Mutating a helical minibinder against a Fibrobacter DUF2383 protein

We started with a 64-residue minibinder that laid two helices across a DUF2383 domain-containing protein from Fibrobacter sp. No binding was measured: every structure and outcome here is a computer prediction.

The target sequence: MNNQEIAESLMELVKLFSDTAWNYERALDQIQDEDLRLELSELHNEHIGNMENLNSYIRQLGEKTPAYEFSGEMSSELKAITSEMPDDEVIRTLRKNEKVINEKLSSVVEDVQIPELTHELEEEIENEKIYIDTLENLM

The starting binder: DAEKLRELREAERAALSAYNEAMNELGLDPDSPEYRERDREAKRVVREARDLYQSFIAYLRARR

Modelled complex:
């Protein structure tokens, strides 16, 4: 892949992280259980960090990072959290979305041939497994 | 505690948005020393906001 193709793949990842960070915001607005709120707050913070890291790489490749819309409308294939979802459905939806992110990460890492970026993405794949396991244990 | 968590999340999000906007508006070569210095300083602000949020989460966990 050339630098522009790599940056476009990273932008797709950033959109996924942005949409799921927004979903965590929606979940935190409605879930009342304090232990769930702490766990989801930590996962939310992890995704903000992931966006910061990817944005830095996108700019190093010579591209502008996308403007983020923290709105109710999803810009990706992820499922949105809705106000009518019971807590267990919220958790299942968040977990399903993390699996989509993990699959996309795995696809991108196969195509990227920049060692530092490959290493970063492999670490993120391991983090995604932790997020998925965390969400599964909250069900 | 929930209100404090929300305030910290909002500060973190605002810092990230400001970082992206500032860096996107620079007309500097990403490989230049000046760009790297600006990037480093803007990242520090985001990192500080994230650290405050993480610290408060850890504080709440320790109380439980």
């Amino acid at each position: 892949m050339n630098n522009q193709e790599i940056a476009e793949s990273l932008m797709e990842l950033v959109k996924l992280f942005s949409d799921t960070a927004w979903n965590y915001e929606r979940a935190l607005d409605q879930i009342q259980d304090e232990d769930l709120r702490l766990e989801l707050s930590e996962l939310h913070n992890e995704h903000i960090g992931n966006m910061e890291n990817l944005n830095s790489y996108i700019r190093q490749l010579g591209e502008k990072t996308p403007a983020y819309e923290f709105s109710g409308e999803m810009s990706s294939e992820l499922k949105a959290i809705t106000s009518e979802m019971p807590d267990d459905e919220v958790i299942r939806t968040l977990r399903k979305n993390e699996k989509v992110i993990n699959e996309k990460l795995s696809s991108v890492v196969e195509d990227v041939q920049i060692p530092e970026l490959t290493h970063e993405l492999e670490e993120e794949i391991e983090n995604e497994k932790i997020y998925i396991d965390t969400l599964e244990n909250l069900m | 505690d929930a209100e404090k968590l929300r305030e910290l999340r909002e500060a973190e999000r605002a810092a990230l948005s400001a970082y992206n906007e500032a860096m996107n508006e620079l007309g500097l070569d990403p490989d230049s020393p000046e760009y790297r210095e600006r990037d480093r300083e803007a990242k520090r602000v985001v990192r500080e906001a994230r650290d405050l949020y993480q610290s408060f989460i850890a504080y709440l966990r320790a109380r439980r």

On the binder's first helix, L16 sat against the target's I48, M51 and E52, while Y19, N20 and N24 reached toward target R59 and the loop beyond it. On the second helix, Y53 and I57 lay over target S41, and R61 paired with target E39 and E42. Each design was made from the best one so far, the incumbent, and compared with it.

We began with N20→L, and the complex was predicted to hold about as tightly as the incumbent's. In the first helix, the asparagine had hydrogen-bonded to target N55 and R59 and rested on Y68. Leucine could make no such bonds, but packed against target N55 and Y68. Packing may have made up for the lost polar contacts. The starting design stayed.

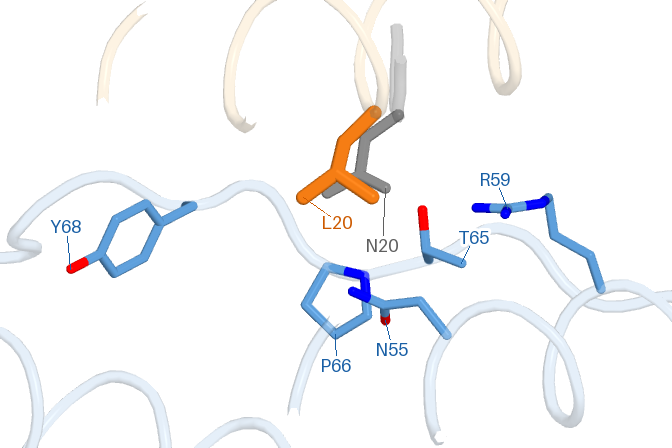
N20→L beside target N55, R59 and Y68, with the old side chain gray, the new one orange and target residues blue. Here and below, any dashes link polar atoms that lie close in one sampled model; the description keeps to bonds found in a majority of the models.

L60→K, near the end of the second helix, did essentially nothing to predicted binding. Lysine kept the leucine's contact with target L38 and added a salt bridge to E34. An exposed charge pair competes with water, which may be why it earned so little. We did not keep it.

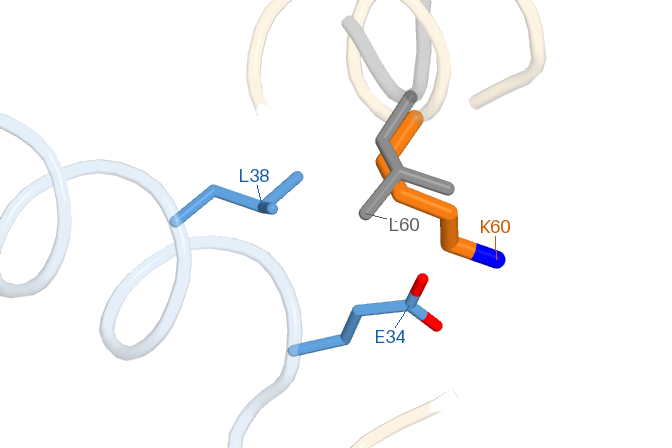
L60→K with target E34 and L38.

With N20→H, the modelled grip was tighter than before. Histidine gave up the bonds to target N55 and R59, hydrogen-bonded instead to the backbone of T65, and lay against P66 and A67. A ring that can both pack and hydrogen-bond seems to have suited this loop better than asparagine or leucine. This became the incumbent.

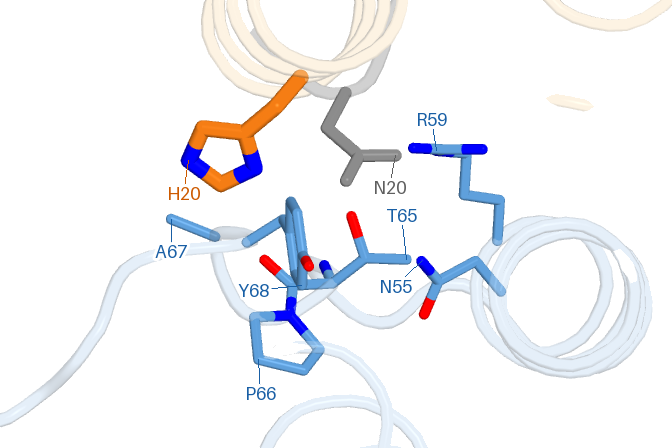
N20→H with target N55, R59 and T65 through Y68.

Compared with that incumbent, the binder carrying A2→P showed a loss of predicted affinity. Both residues only grazed target R37, so the contacts offered no explanation. Proline may have altered how the first helix began. Alanine stayed.

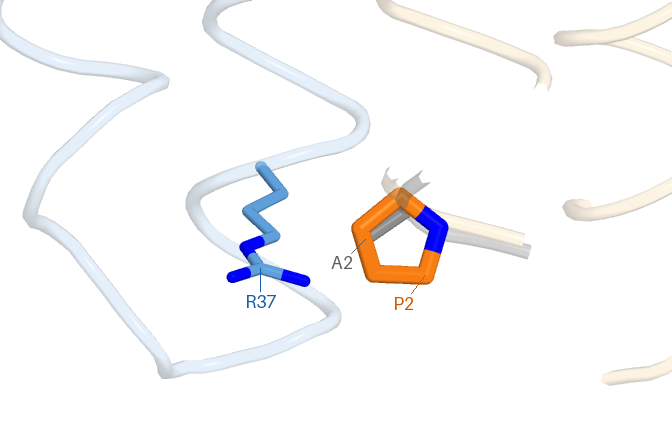
A2→P with target R37.

Under L5→I, predicted binding was severely impaired. Again the contacts said little, since either side chain just brushed target S41. Isoleucine branches next to the backbone and is less at home in a helix, so the cost may have arisen within the binder. We kept leucine.

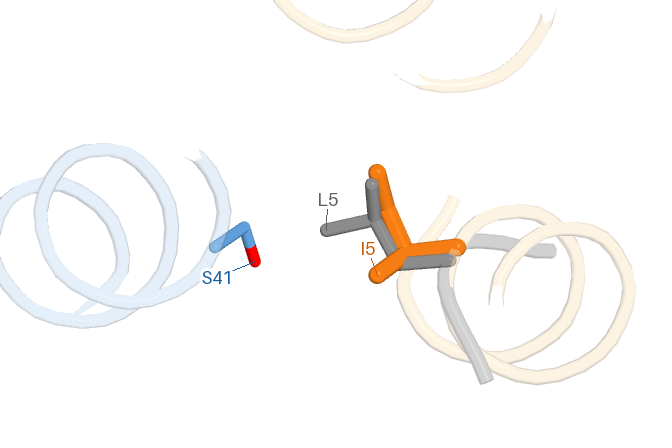
L5→I with target S41.

After L28→K, in the loop between its helices, the binder was predicted to bind tighter. Neither residue had a lasting contact with the target in this comparison, but nearby binder P30 now settled against target Q60 and G62. Replacing a greasy loop residue with a charged one may have helped the loop sit closer. The incumbent now carried N20→H/L28→K.

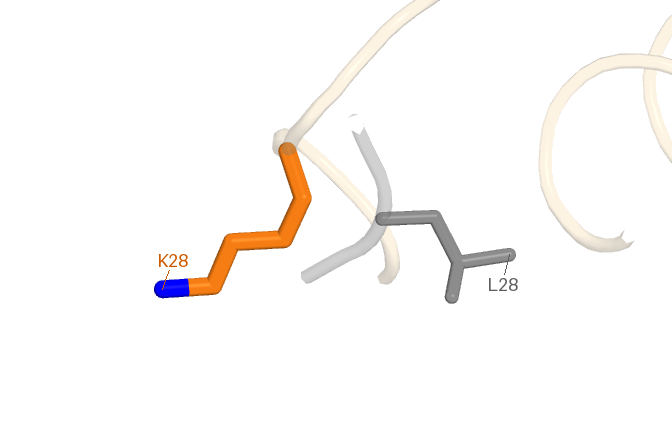
L28→K, with the old binder laid onto the new pose and no target residue near enough to draw.

The R9→L variant was predicted to form a much weaker complex. From the first helix, arginine had stretched along the target's L28 and H44 and formed a salt bridge with D29. Leucine retained only H44, suggesting that this site wanted reach and positive charge. Arginine stayed.

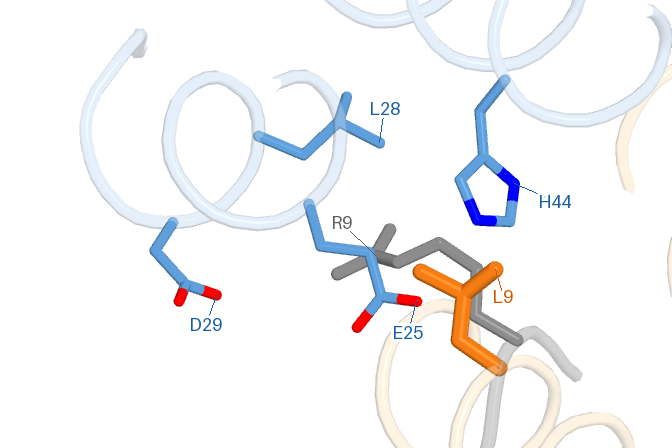
R9→L with target E25, L28, D29 and H44.

R61→K made essentially no difference to computed binding. Like arginine, lysine rested on target L38 and made salt bridges with E39 and E42. Either long, positive side chain apparently served, and the incumbent stood.

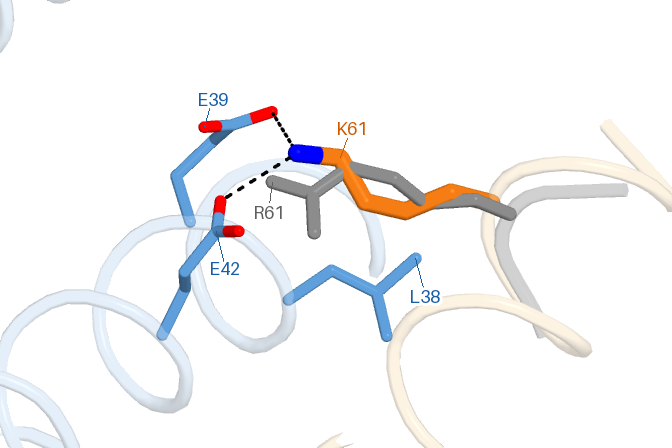
R61→K with target L38, E39 and E42.

With R61→V, the predicted grip was far looser. Valine still touched target L38 but lost the salt bridges, and binder R50 lost hydrogen bonds to target N45. Set beside lysine, this argued that the acidic patch needed a positive partner, though valine's poor fit in helices may also have counted. We discarded it.

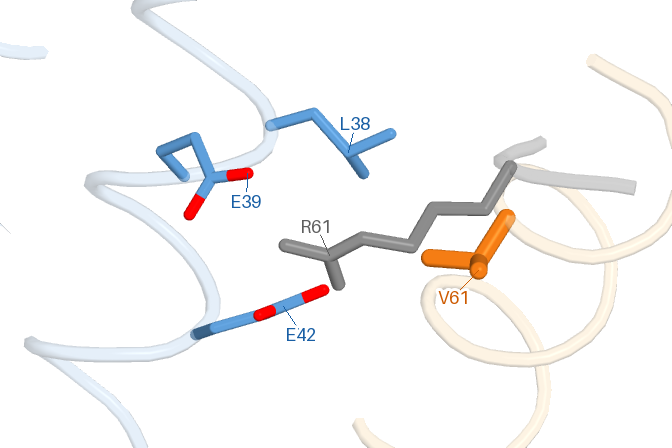
R61→V with target L38, E39 and E42.

Relative to the incumbent, R13→M brought no real change in expected affinity. This first-helix arginine had lain against target W22 and Y68 and paired with E25; methionine packed on I48 instead. Binder R9 also lost its bridge to target D29, while binder E12 gained a hydrogen bond to N45. These shifts may have roughly cancelled, and we kept arginine.

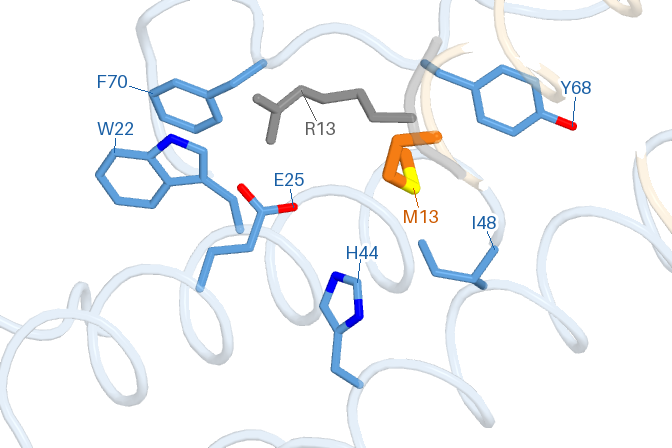
R13→M with target W22, E25, I48 and Y68.

Under L60→A, modelled binding improved. Alanine touched target L38 just as leucine had, so no new contact accounted for the gain. A small side chain that favors helices may have let the end of the second helix sit more comfortably. This mutation joined the incumbent.

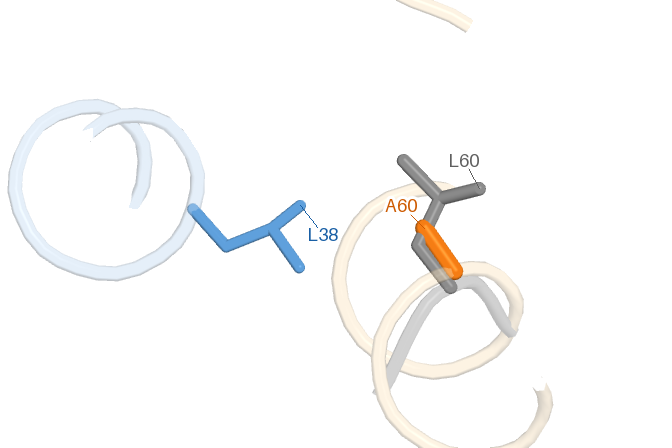
L60→A with target L38.

After R9→H, the binder was expected to bind much more loosely. Histidine hydrogen-bonded to target E25 and packed on E25 and H44, but, like leucine, it left target L28 and D29 behind. Because R13→M had lost the D29 bridge without harm, that bridge alone was probably not the explanation; arginine's length likely mattered too. The incumbent held.

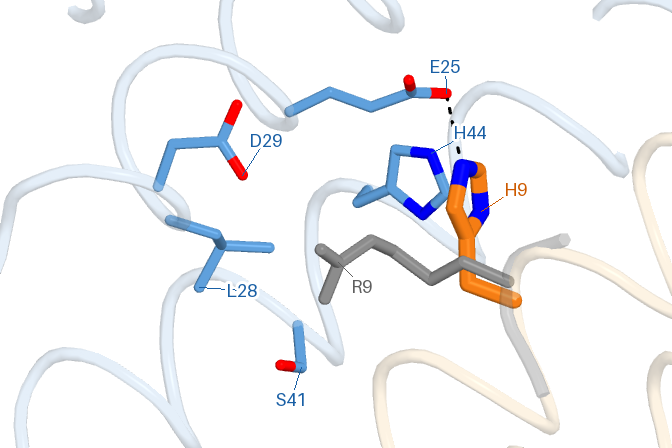
R9→H with target E25, L28, D29 and H44.

The complex with the A60→Y variant was predicted to be less tight than the incumbent's. Tyrosine still met target L38, but along the same helix, binder Y53 lost its hydrogen bonds to target S41 and H44, and binder I57 came off E42. The bulky ring may have nudged the helix away, consistent with alanine outdoing leucine. Alanine stayed.

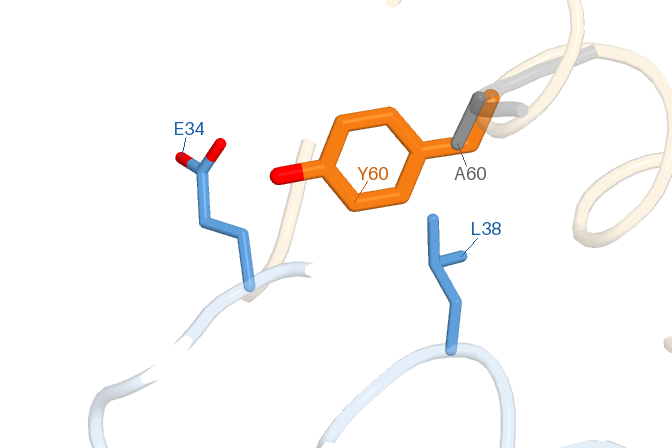
A60→Y with target E34 and L38.

The reversion K28→L reduced predicted binding. In the current incumbent, this loop lysine lay against target G62 and K64 and formed a salt bridge with E63. Leucine made no consistent contact, and binder P30 slipped off target G62. That agreed with the earlier comparison of these residues, and lysine stayed.

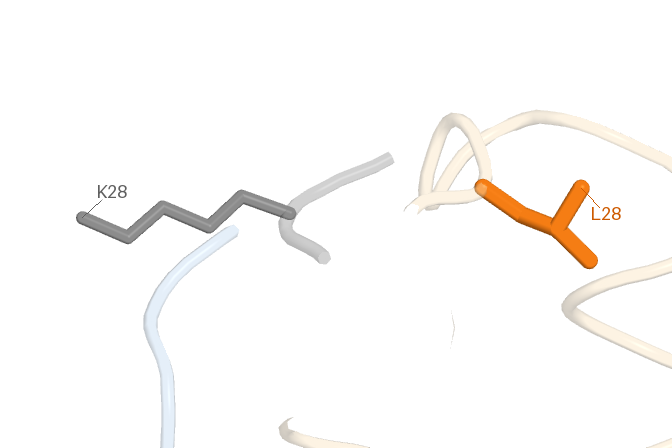
K28→L, with the old binder laid onto the new pose and no target residue within drawing range.

With K28→R, the computed grip was neither tighter nor looser. Arginine held none of lysine's contacts steadily, so the bridge to target E63 looked dispensable. What seemed to count was having a positive, water-friendly residue in the loop. We kept lysine.

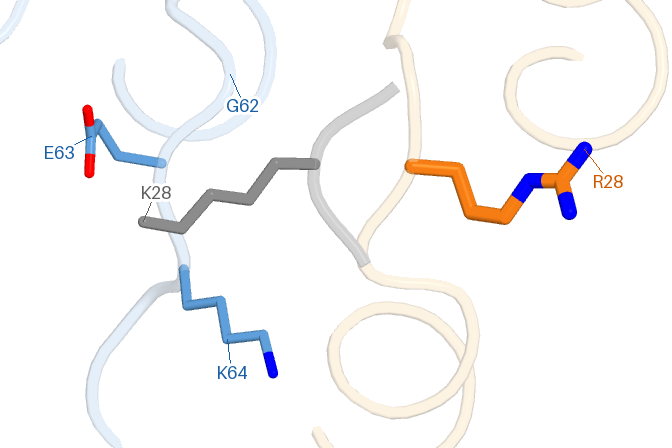
K28→R with target G62, E63 and K64.

Against the incumbent, the binder carrying G27→A showed a large loss of predicted affinity. The loop glycine had scarcely met target K64; alanine packed on target A67, with the binder in a different pose. Glycine allows backbone angles that alanine resists, and the turn may have depended on them. Glycine stayed.

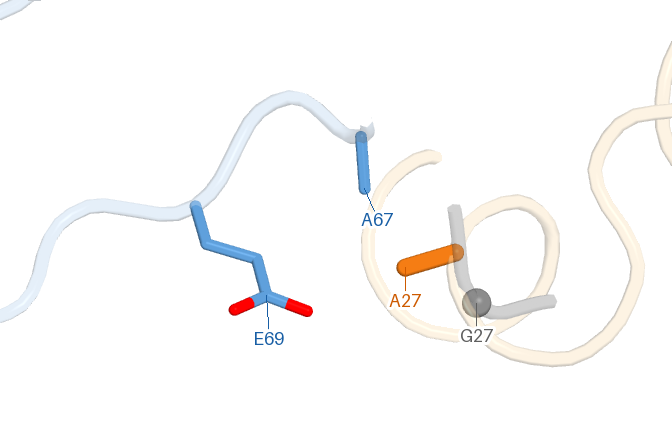
G27→A near target A67 and E69, with the old binder laid onto the new pose.

Under D39→Q, in the second helix, expected binding was badly impaired. Aspartate had only skimmed target R59. Glutamine hydrogen-bonded to target E52, but again the pose had changed. The negative charge may have helped position the binder, though so faint a contact could not settle that. We did not carry it forward.

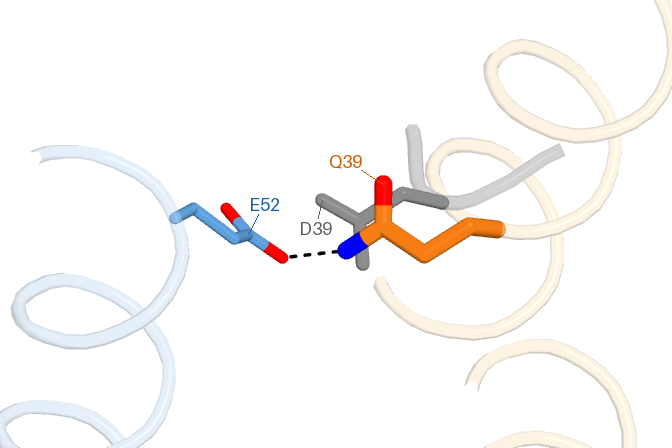
D39→Q near target E52, with the old binder laid onto the new pose.

After E12→Q, the binder was predicted to bind about as before. Glutamine kept this first-helix position's packing on target I48 and added a hydrogen bond to N45. Neither the lost charge nor the new bond appeared to matter much, and the incumbent remained.

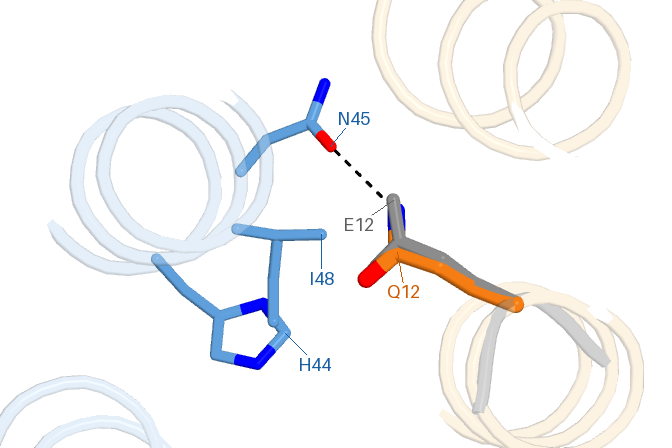
E12→Q with target H44, N45 and I48.

The best design overall therefore carried N20→H/L28→K/L60→A. It was predicted to bind far better than the start, with a confidently modelled interface.

Its sequence: DAEKLRELREAERAALSAYHEAMNELGKDPDSPEYRERDREAKRVVREARDLYQSFIAYARARR

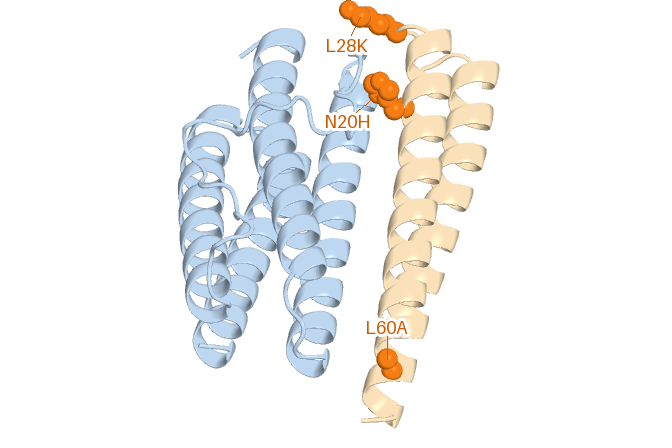
The whole final complex, with the target pale blue, the binder pale orange, and the side chains from N20→H/L28→K/L60→A as orange spheres.

So what does this target want? The predictions favor long, positive side chains facing its acidic patches: arginine at binder position 9, across target L28 and H44 toward D29, and arginine or lysine at 61, beside target E39 and E42. They favor histidine at binder 20 against the target's T65 to A67 loop, lysine or arginine at binder 28, and a small alanine at binder 60 over target L38. Binder L16, Y19, M23, N24, R50, Y53, I57 and R64 supplied much of the remaining interface, though none was varied, while positions 12 and 13 each tolerated a neutral replacement.

The predictions argue against shorter, uncharged residues at binder 9 and 61, leucine at 28, and a bulky ring at 60. They also favor leaving binder A2, L5, G27 and D39 alone: these hardly touched the target, yet the replacement tried at each weakened predicted binding.